The target is a TfoX/Sxy family protein from a Rhodocyclaceae bacterium, possibly a single domain of it: MSAPAPNTGPLEHLPNLGPKSAAWLAQVGIRDTATLRALGVEEALRRLLAAGMNPSLNLAYALHAGLDGRHWQSLGPEERSGLILLMDGLRAARRDAAADRAD

The starting binder is a nanobody (VHH) of 118 residues: EVQLVESGGGLVQPGGSLRLSCAASGYNISDYINGWYRQAPGKGREFVAAIFGGGEITYADSVKGRFTISRDNSKNTVYLQMNSLRAEDTAVYYCAALERGYSIRAYWGQGTQVTVSS

Predicted structure:
């Protein structure tokens, strides 16, 4: 079974990713699709949150769907709820880390 | 196939405690992000707690200090210990598991009812 032909090359070529999001990713060391794929959506979102950015749920959808060569509107319910869980958990983790530093 | 089965719900008085269990099969819970959500009547699902594959634990602010998520890898089971329960905690509680990596897919149990009432 051959691998799908996922998007490769610059992040701007992903079907759902705009220039603002591509710039955010570049700031955290993710400048192309190969790097994003190697790190995964979880690590990409962790880096954005740790850098003080506020990635949206739509960005999480766009990253996951874009690596698969799909539009984010085609994501199924299990994928959407998985990305919701991921984002909820990562936002709570950043909030906890910020609270610890304020003490 | 991945299956999640919640248990441990019930009727409890305010201030009481319950321990929910989520028995998993078809996957190793240590390879997944495991979490709990709840849904009160007429409301959307609300995040409660998560435990990440490396052991990092996070909570919603509304339950922090009262609820504890844990796991027992030998029983392939995730727990939610709920203490100091309030009427506002009344909901159906769902466990969830999220496959890690670029294959992002969540699995959900059928839910267990928790009712906090005088």
């Amino acid at each position: 079974m051959s691998a799908p032909a996922p998007n490769t090359g610059p992040l701007e070529h992903l079907p759902n990713l705009g220039p603002k999001s591509a710039a955010w990713l570049a700031q955290v060391g993710i400048r192309d699709t190969a790097t994003l794929r190697a790190l995964g959506v979880e690590e990409a979102l962790r880096r954005l949150l740790a850098a003080g950015m506020n990635p949206s749920l739509n960005l999480a959808y766009a990253l996951h769907a874009g690596l698969d060569g799909r539009h984010w509107q085609s994501l199924g319910p299990e994928e959407r709820s998985g990305l919701i869980l991921l984002m909820d958990g990562l936002r709570a983790a950043r909030r906890d880390a910020a609270a610890d530093r304020a003490d | 196939e991945v299956q999640l089965v919640e248990s441990g719900g019930g009727l409890v008085q305010p201030g009481g405690s319950l321990r929910l269990s989520c028995a998993a099969s078809g996957y190793n819970i240590s390879d997944y992000i495991n979490g709990w959500y709840r849904q009160a009547p007429g409301k959307g699902r609300e995040f409660v707690a998560a435990i990440f594959g490396g052991g990092e634990i996070t909570y919603a602010d509304s339950v922090k200090g009262r609820f504890t998520i844990s796991r027992d890898n030998s029983k392939n089971t995730v727990y939610l210990q709920m203490n100091s329960l309030r009427a506002e905690d009344t909901a159906v509680y769902y466990c969830a598991a999220l496959e890690r990596g670029y294959s992002i897919r969540a699995y959900w149990g059928q839910g267990t009812q928790v009712t906090v009432s005088s």

The site is helical, comprising the target's E42, R46, H64 and most of the stretch from E78 to D96. The binder's CDR2 lies against target G89 to A93, and its CDR3 covers E78 to L86 and reaches E42 and H64. From the framework, Y37 and F47 meet the target around L85 and D88, while D61 and K64 form salt bridges with target R95 and D96.

Residues are numbered sequentially along each chain, without an antibody numbering scheme. All structures and binding effects described here come from computation and have not been measured in a laboratory. Each design changes the current lead, the best binder so far, which at first is the starting sequence.

The first design makes the change E56D in CDR2, where the glutamate forms a salt bridge with target R46. Relative to the current lead, the predicted association is essentially unaltered, and the change is not kept. Aspartate has the same charge but is one carbon shorter and only grazes R46, which suggests that this bridge contributes little.

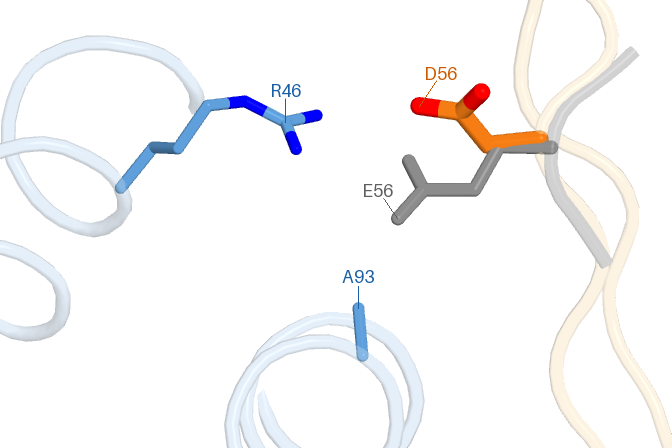
E56D is shown with target R46 and A93, with the old side chain in gray, the new one in orange and the target's residues in blue. Here and below, any dashes link polar atoms that lie close in one sampled model; the text follows the consensus of the predictions, so the two can differ.

L98N replaces a CDR3 leucine that rests against target G82 and L86. Modelled engagement of the target persists unchanged, so the lead stands. The asparagine hydrogen-bonds to the backbone of G82 and contacts G82 and L85, while binder F52 gains a contact with target E42. The new interactions may offset the lost hydrophobic contact, or the leucine may simply matter little.

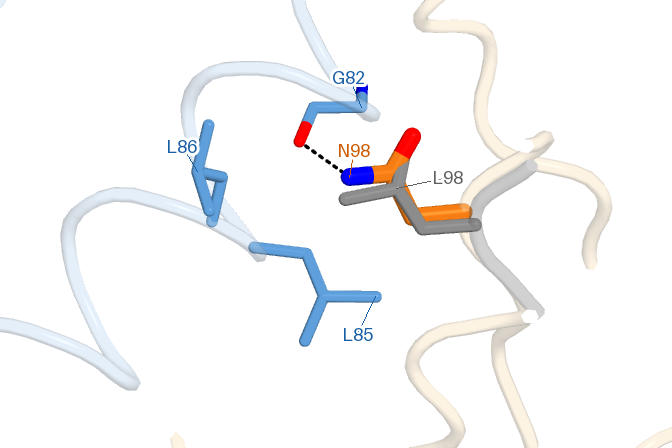
L98N is shown with target G82, L85 and L86.

A50Y enlarges a CDR2 alanine that just reaches target L85. Predicted affinity stays at about the lead's level, and the alanine is retained. The ring lies against target L85 and G89. Elsewhere, binder T58 gains hydrogen bonds to target D96 and the A92 backbone, and binder Y102 meets L67, while I104 loses V41. There is evidently room for a ring, but extra contacts need not make a better design.

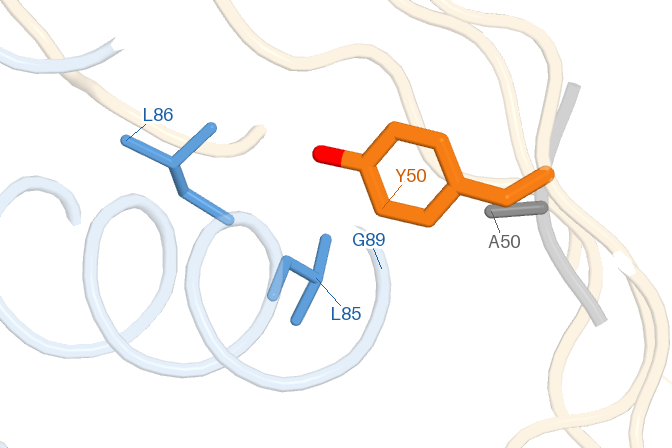
A50Y is shown with target L85, L86 and G89.

A106R changes a CDR3 alanine that sits against target S81 and makes a backbone-to-backbone hydrogen bond with E78. The computed comparison with the lead comes out worse, and the change is dropped. The variant cannot be placed reliably on the target, so its contacts are unknown. Backbone pairing requires close approach, which a long arginine may obstruct despite the attractive charge of E78.

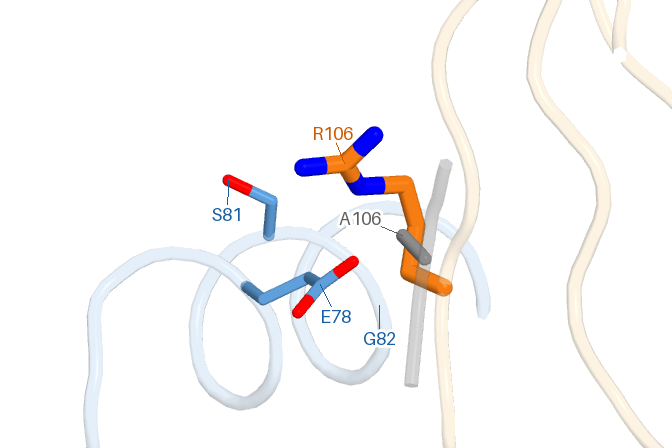
A106R is shown with target E78, S81 and G82.

T58D puts a negative charge in CDR2, where threonine lies against target A92 and A93. This variant is predicted to bind less well and is set aside. No dependable binding geometry emerges. A plausible reason is that aspartate would give up water to face two methyl groups that cannot compensate, with the target's acidic D96 nearby.

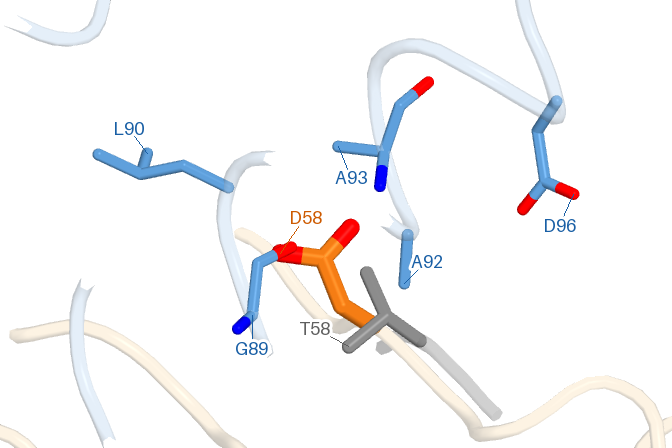
T58D is shown with target G89, L90, A92, A93 and D96.

The next design combines F52A, R100A and Y102N. In the lead, F52 covers target G89 and L90, R100 forms a salt bridge with E42, and Y102 has a backbone hydrogen bond with H64. The combination is predicted to lower affinity and is discarded. Its placement on the target is uncertain. Two aromatic rings and a charge disappear together, so the loss cannot be assigned to any one change.

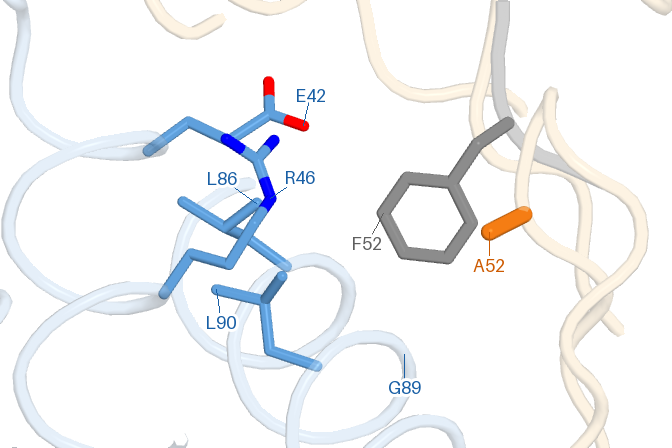
F52A is shown with target E42, R46, L86, G89 and L90.

F52A, R100N and Y102Q alter the same three residues, which contact target G89 and L90, E42, and H64, respectively. Relative to the lead, the modelled association weakens, and these changes are also left behind. Again there is no trustworthy model of the complex. Neutral amides at 100 and 102 do not rescue the design; the shared F52A is a suspect, but so is the shared loss of the arginine.

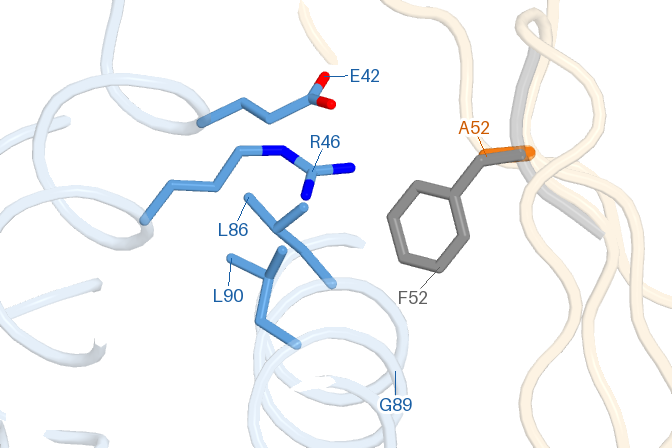
F52A is shown with target E42, R46, L86, G89 and L90, with the variant laid onto the earlier design's pose.

F52Y adds just a hydroxyl to the ring that covers target G89 and L90. Predicted engagement wanes, so phenylalanine stays. The variant finds no convincing position on the target. Glycine leaves a flat patch on a helix where a ring can lie closely, and the hydroxyl may crowd this fit or be buried without a partner.

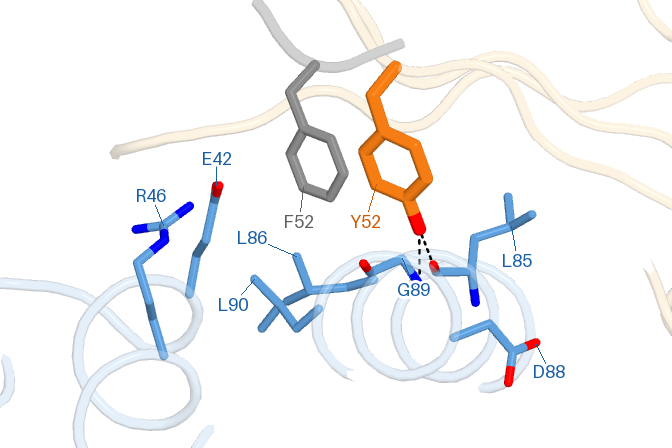
F52Y is shown with target residues including L86, G89 and L90.

R100K and I104V are paired in CDR3. The arginine bridges to target E42, and the isoleucine nestles among V41, H64, G82 and L83. Affinity is expected to be roughly retained, and the lead is unchanged. Lysine hardly reaches E42 and valine keeps only H64 and L83, while binder F52 and Y102 pick up target E42 and L67, respectively. Conservative replacements seem tolerable here, even without an intact bridge.

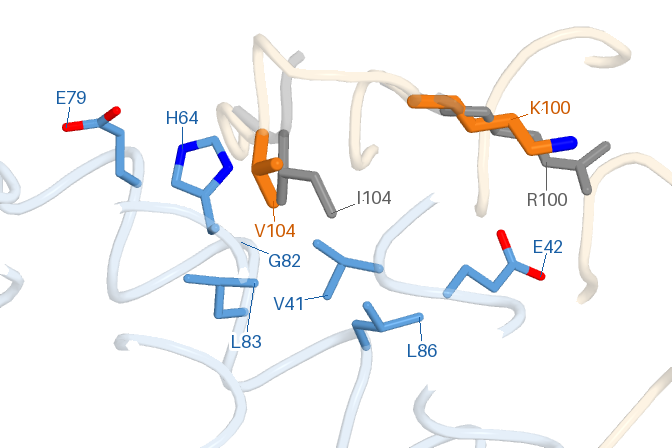
R100K and I104V are shown with target residues including V41, E42, H64, G82 and L83.

T58V exchanges the hydroxyl of the threonine facing target A92 and A93 for a methyl group. The computed comparison favors the variant, which becomes the current lead. Valine keeps both alanines and adds target G89, although binder I104 loses V41. Threonine and valine have nearly the same shape, so the gain probably reflects a better match to a nonpolar patch, consistent with the poor result for aspartate.

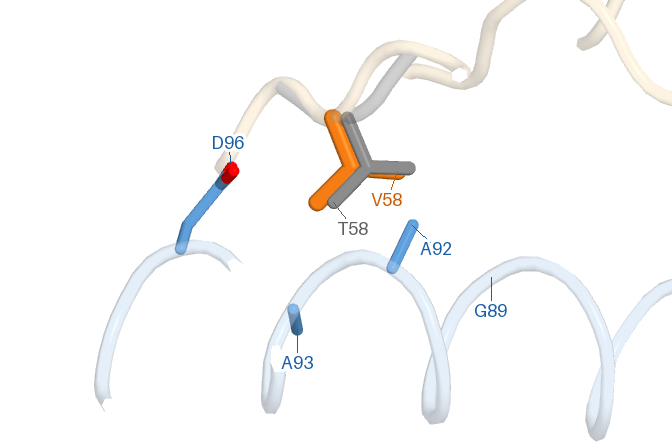
T58V is shown with target G89, A92, A93 and D96.

E56K and L98A come next. In this lead, E56 pairs with target R46, and L98 touches G82, L85 and L86. The variant is predicted to bind better, and both changes are carried forward with V58. The lysine loses the bridge and merely brushes target A93, the alanine keeps only L85, and binder I33 gains a contact with L85. A smaller residue at 98 might let the helix settle closer, but the contacts do not explain the gain, and neither change is tested alone.

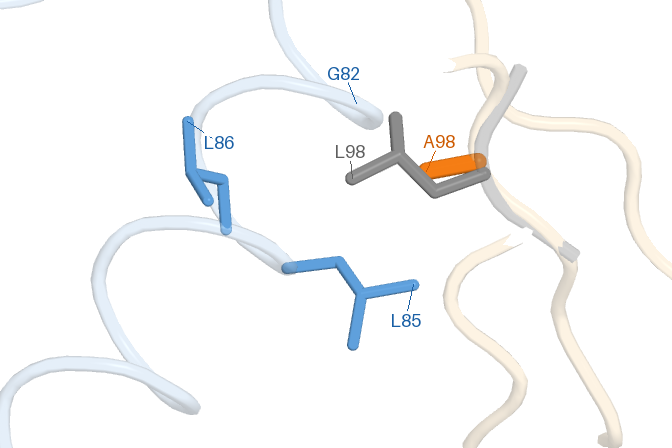
L98A is shown with target G82, L85 and L86.

V58H replaces the valine lying against target G89, A92 and A93. The change is predicted to lower affinity, and valine remains. Histidine holds the two alanines but loses G89, and binder R100 now lies close to the like charge of target R46. Together with the earlier results at 58, this suggests that the patch suits a compact, nonpolar side chain.

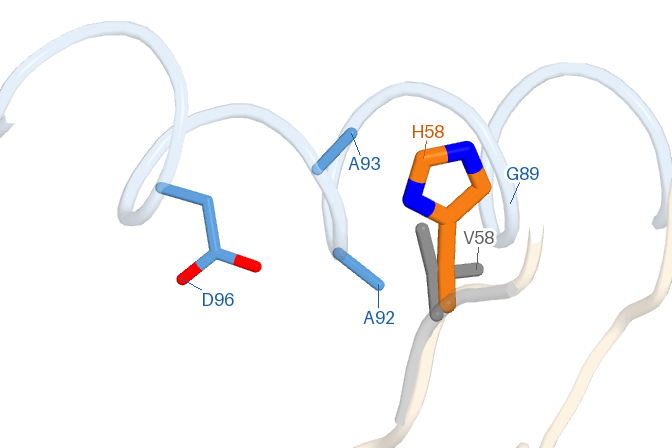
V58H is shown with target G89, A92, A93 and D96.

I33P, R100F and I104G are made together. I33, in CDR1, contacts target L85 and L86, R100 bridges to E42, and I104 lies against H64, G82 and L83. Relative to the lead, the predicted association weakens greatly, and the design is rejected. No reliable complex is obtained. Proline restricts the backbone, phenylalanine removes a charge and glycine removes a hydrophobic side chain; any or all could be responsible.

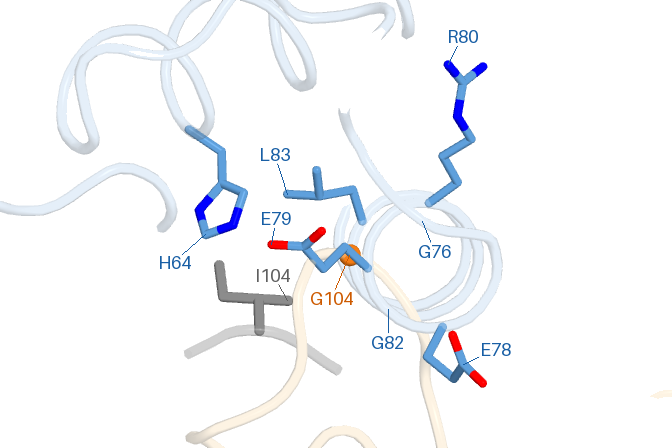
I104G is shown with target residues including H64, G82 and L83, with the variant laid onto the earlier design's pose.

I33F and I57N change the isoleucine on target L85 and L86 and a CDR2 isoleucine that only skims D96. Modelled engagement holds about steady, and neither change is kept. The phenylalanine contacts target E42 and L86, and the asparagine stays at the margin. Binder F52 gains target L86, and binder K56 forms a salt bridge with target D100. Position 33 appears to accept a larger hydrophobic group, without net benefit in this pairing.

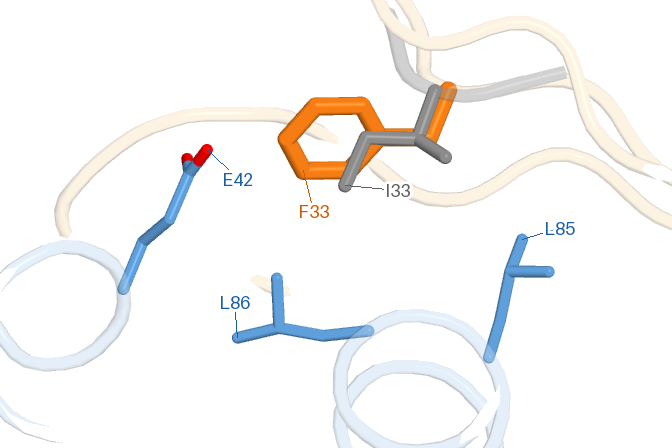
I33F is shown with target E42, L85 and L86.

G35M adds a long side chain to a CDR1 glycine that is scarcely in contact with target L85. Predicted affinity falls far below that of the lead, so glycine stays. Methionine does contact L85, but binder I33 loses that leucine, W108 shifts from target S81 to L85, and I104 regains V41. The glycine probably leaves space for L85, and filling it may disturb how the helix sits.

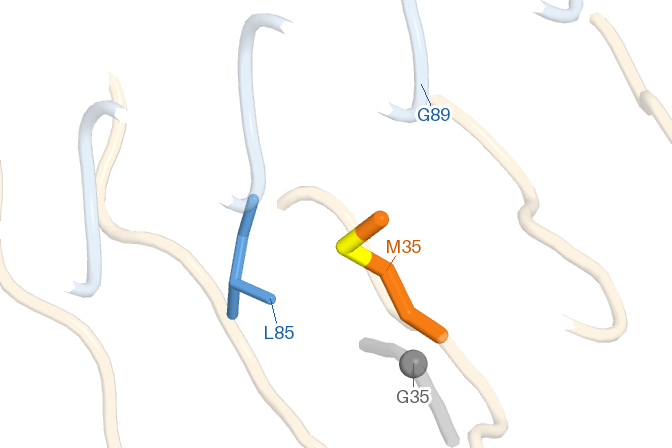
G35M is shown with target L85 and G89.

Y59F and A106D alter a CDR2 tyrosine at the fringe of target A92 and the alanine that touches S81 and pairs with the backbone of E78. The computed result is far worse, and both are discarded. The variant's position on the target is unresolved. Aspartate near E78 could be repelled, and since arginine also fares poorly at 106, size may matter as well as charge. A contribution from Y59F cannot be excluded.

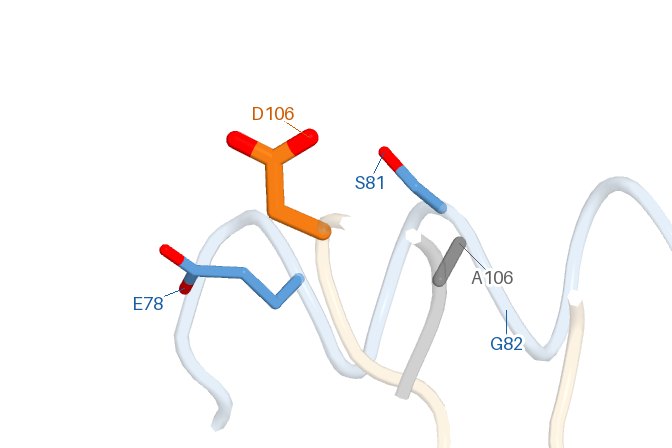
A106D is shown with target E78, S81 and G82, with the variant laid onto the earlier design's pose.

I104P replaces the isoleucine that contacts target H64, G82 and L83. The variant is expected to bind less well and is not adopted. Proline retains only L83, although binder Y102 gains target L67. Valine, tolerated earlier alongside R100K, keeps H64 as well, so proline may offer too little reach or bend the loop unfavorably.

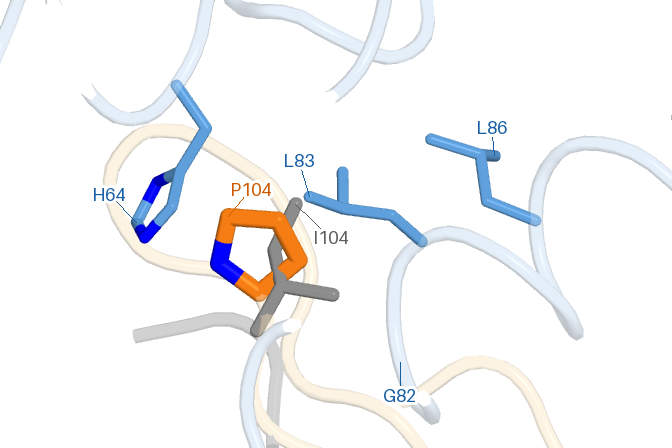
I104P is shown with target H64, G82, L83 and L86.

I33L, K56E and Y102K form the next design. In the lead, I33 rests on target L85 and L86, K56 grazes A93, and Y102 has only glancing contact with target R37, H64 and L67. The set is predicted to enhance affinity and becomes the current lead. L33 contacts the same two leucines, the restored E56 bridges to target R46 again, and K102 just reaches H64, while binder A98 loses L85. The bridge or a better leucine fit may help, but no change is isolated. Reversing E56K within an improved design also cautions against crediting that lysine for the earlier gain.

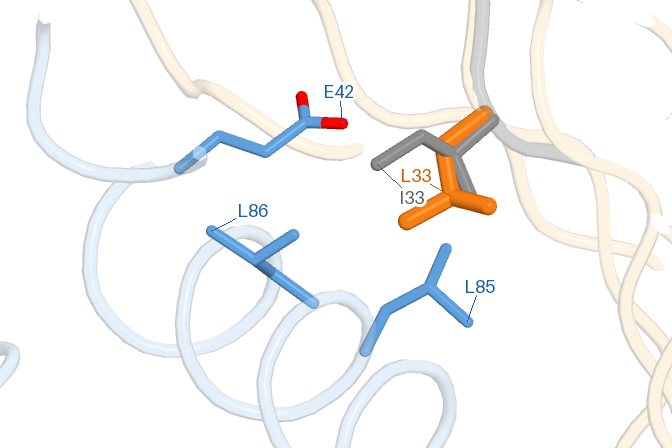
I33L is shown with target E42, L85 and L86.

R100A and R105S remove two CDR3 arginines, one bridging to target E42 and the other lying against E78. Relative to the lead, the predicted association weakens, and both arginines stay. Alanine hardly touches E42, whereas serine still contacts E78. Because the earlier lysine variant holds up with little E42 contact, the cost may lie in losing positive charge near an acidic surface more than in losing one bridge. The two changes cannot be separated.

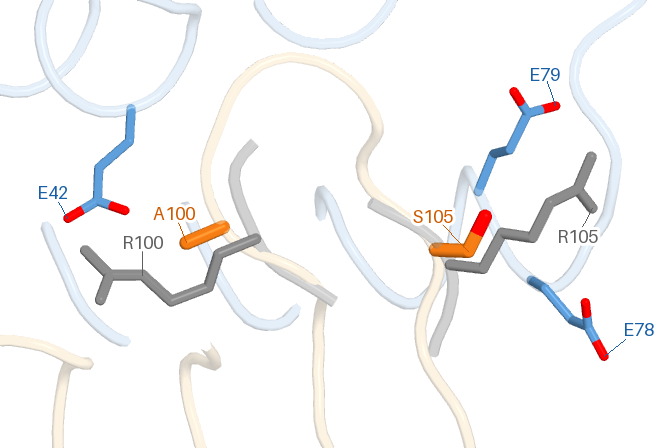
R100A and R105S are shown with target E42, E78 and E79.

The best design overall carries I33L, T58V, L98A and Y102K, with position 56 back at glutamate. It is predicted to bind far better than the starting nanobody, although confidence in its modelled interface is only moderate.

Its sequence is: EVQLVESGGGLVQPGGSLRLSCAASGYNISDYLNGWYRQAPGKGREFVAAIFGGGEIVYADSVKGRFTISRDNSKNTVYLQMNSLRAEDTAVYYCAAAERGKSIRAYWGQGTQVTVSS

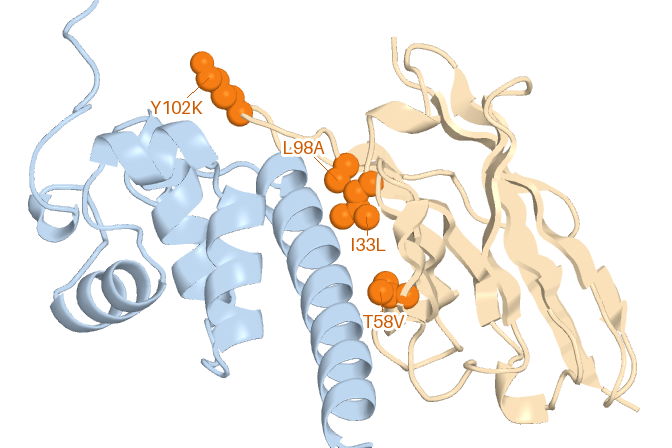
The whole final complex is shown with the target in pale blue, the binder in pale orange and the side chains that differ from the start as orange spheres.

For this target, the predictions favor a close, largely nonpolar fit along the helical stretch from S81 to A93. The clearest preference is for a compact hydrophobic residue, valine, at binder position 58, against target G89, A92 and A93. They also favor phenylalanine at 52 over G89 and L90, an aliphatic residue such as leucine at 33 against L85 and L86, and isoleucine, or perhaps valine, at 104 against H64 and L83. Binder positions 35 and 106 do best left small, as glycine and alanine, and 98 does not need a large side chain.

Around this core, the favored design keeps binder R100 and R105 near target E42 and E78, and E56 opposite R46, though that bridge appears dispensable. The framework contacts of Y37, F47, D61, K64 and W108 persist, but their importance is untested. The predictions argue against bulk at 35, a larger charged residue at 106, aspartate or histidine at 58, tyrosine at 52, proline at 104, and removing both of those CDR3 arginines together.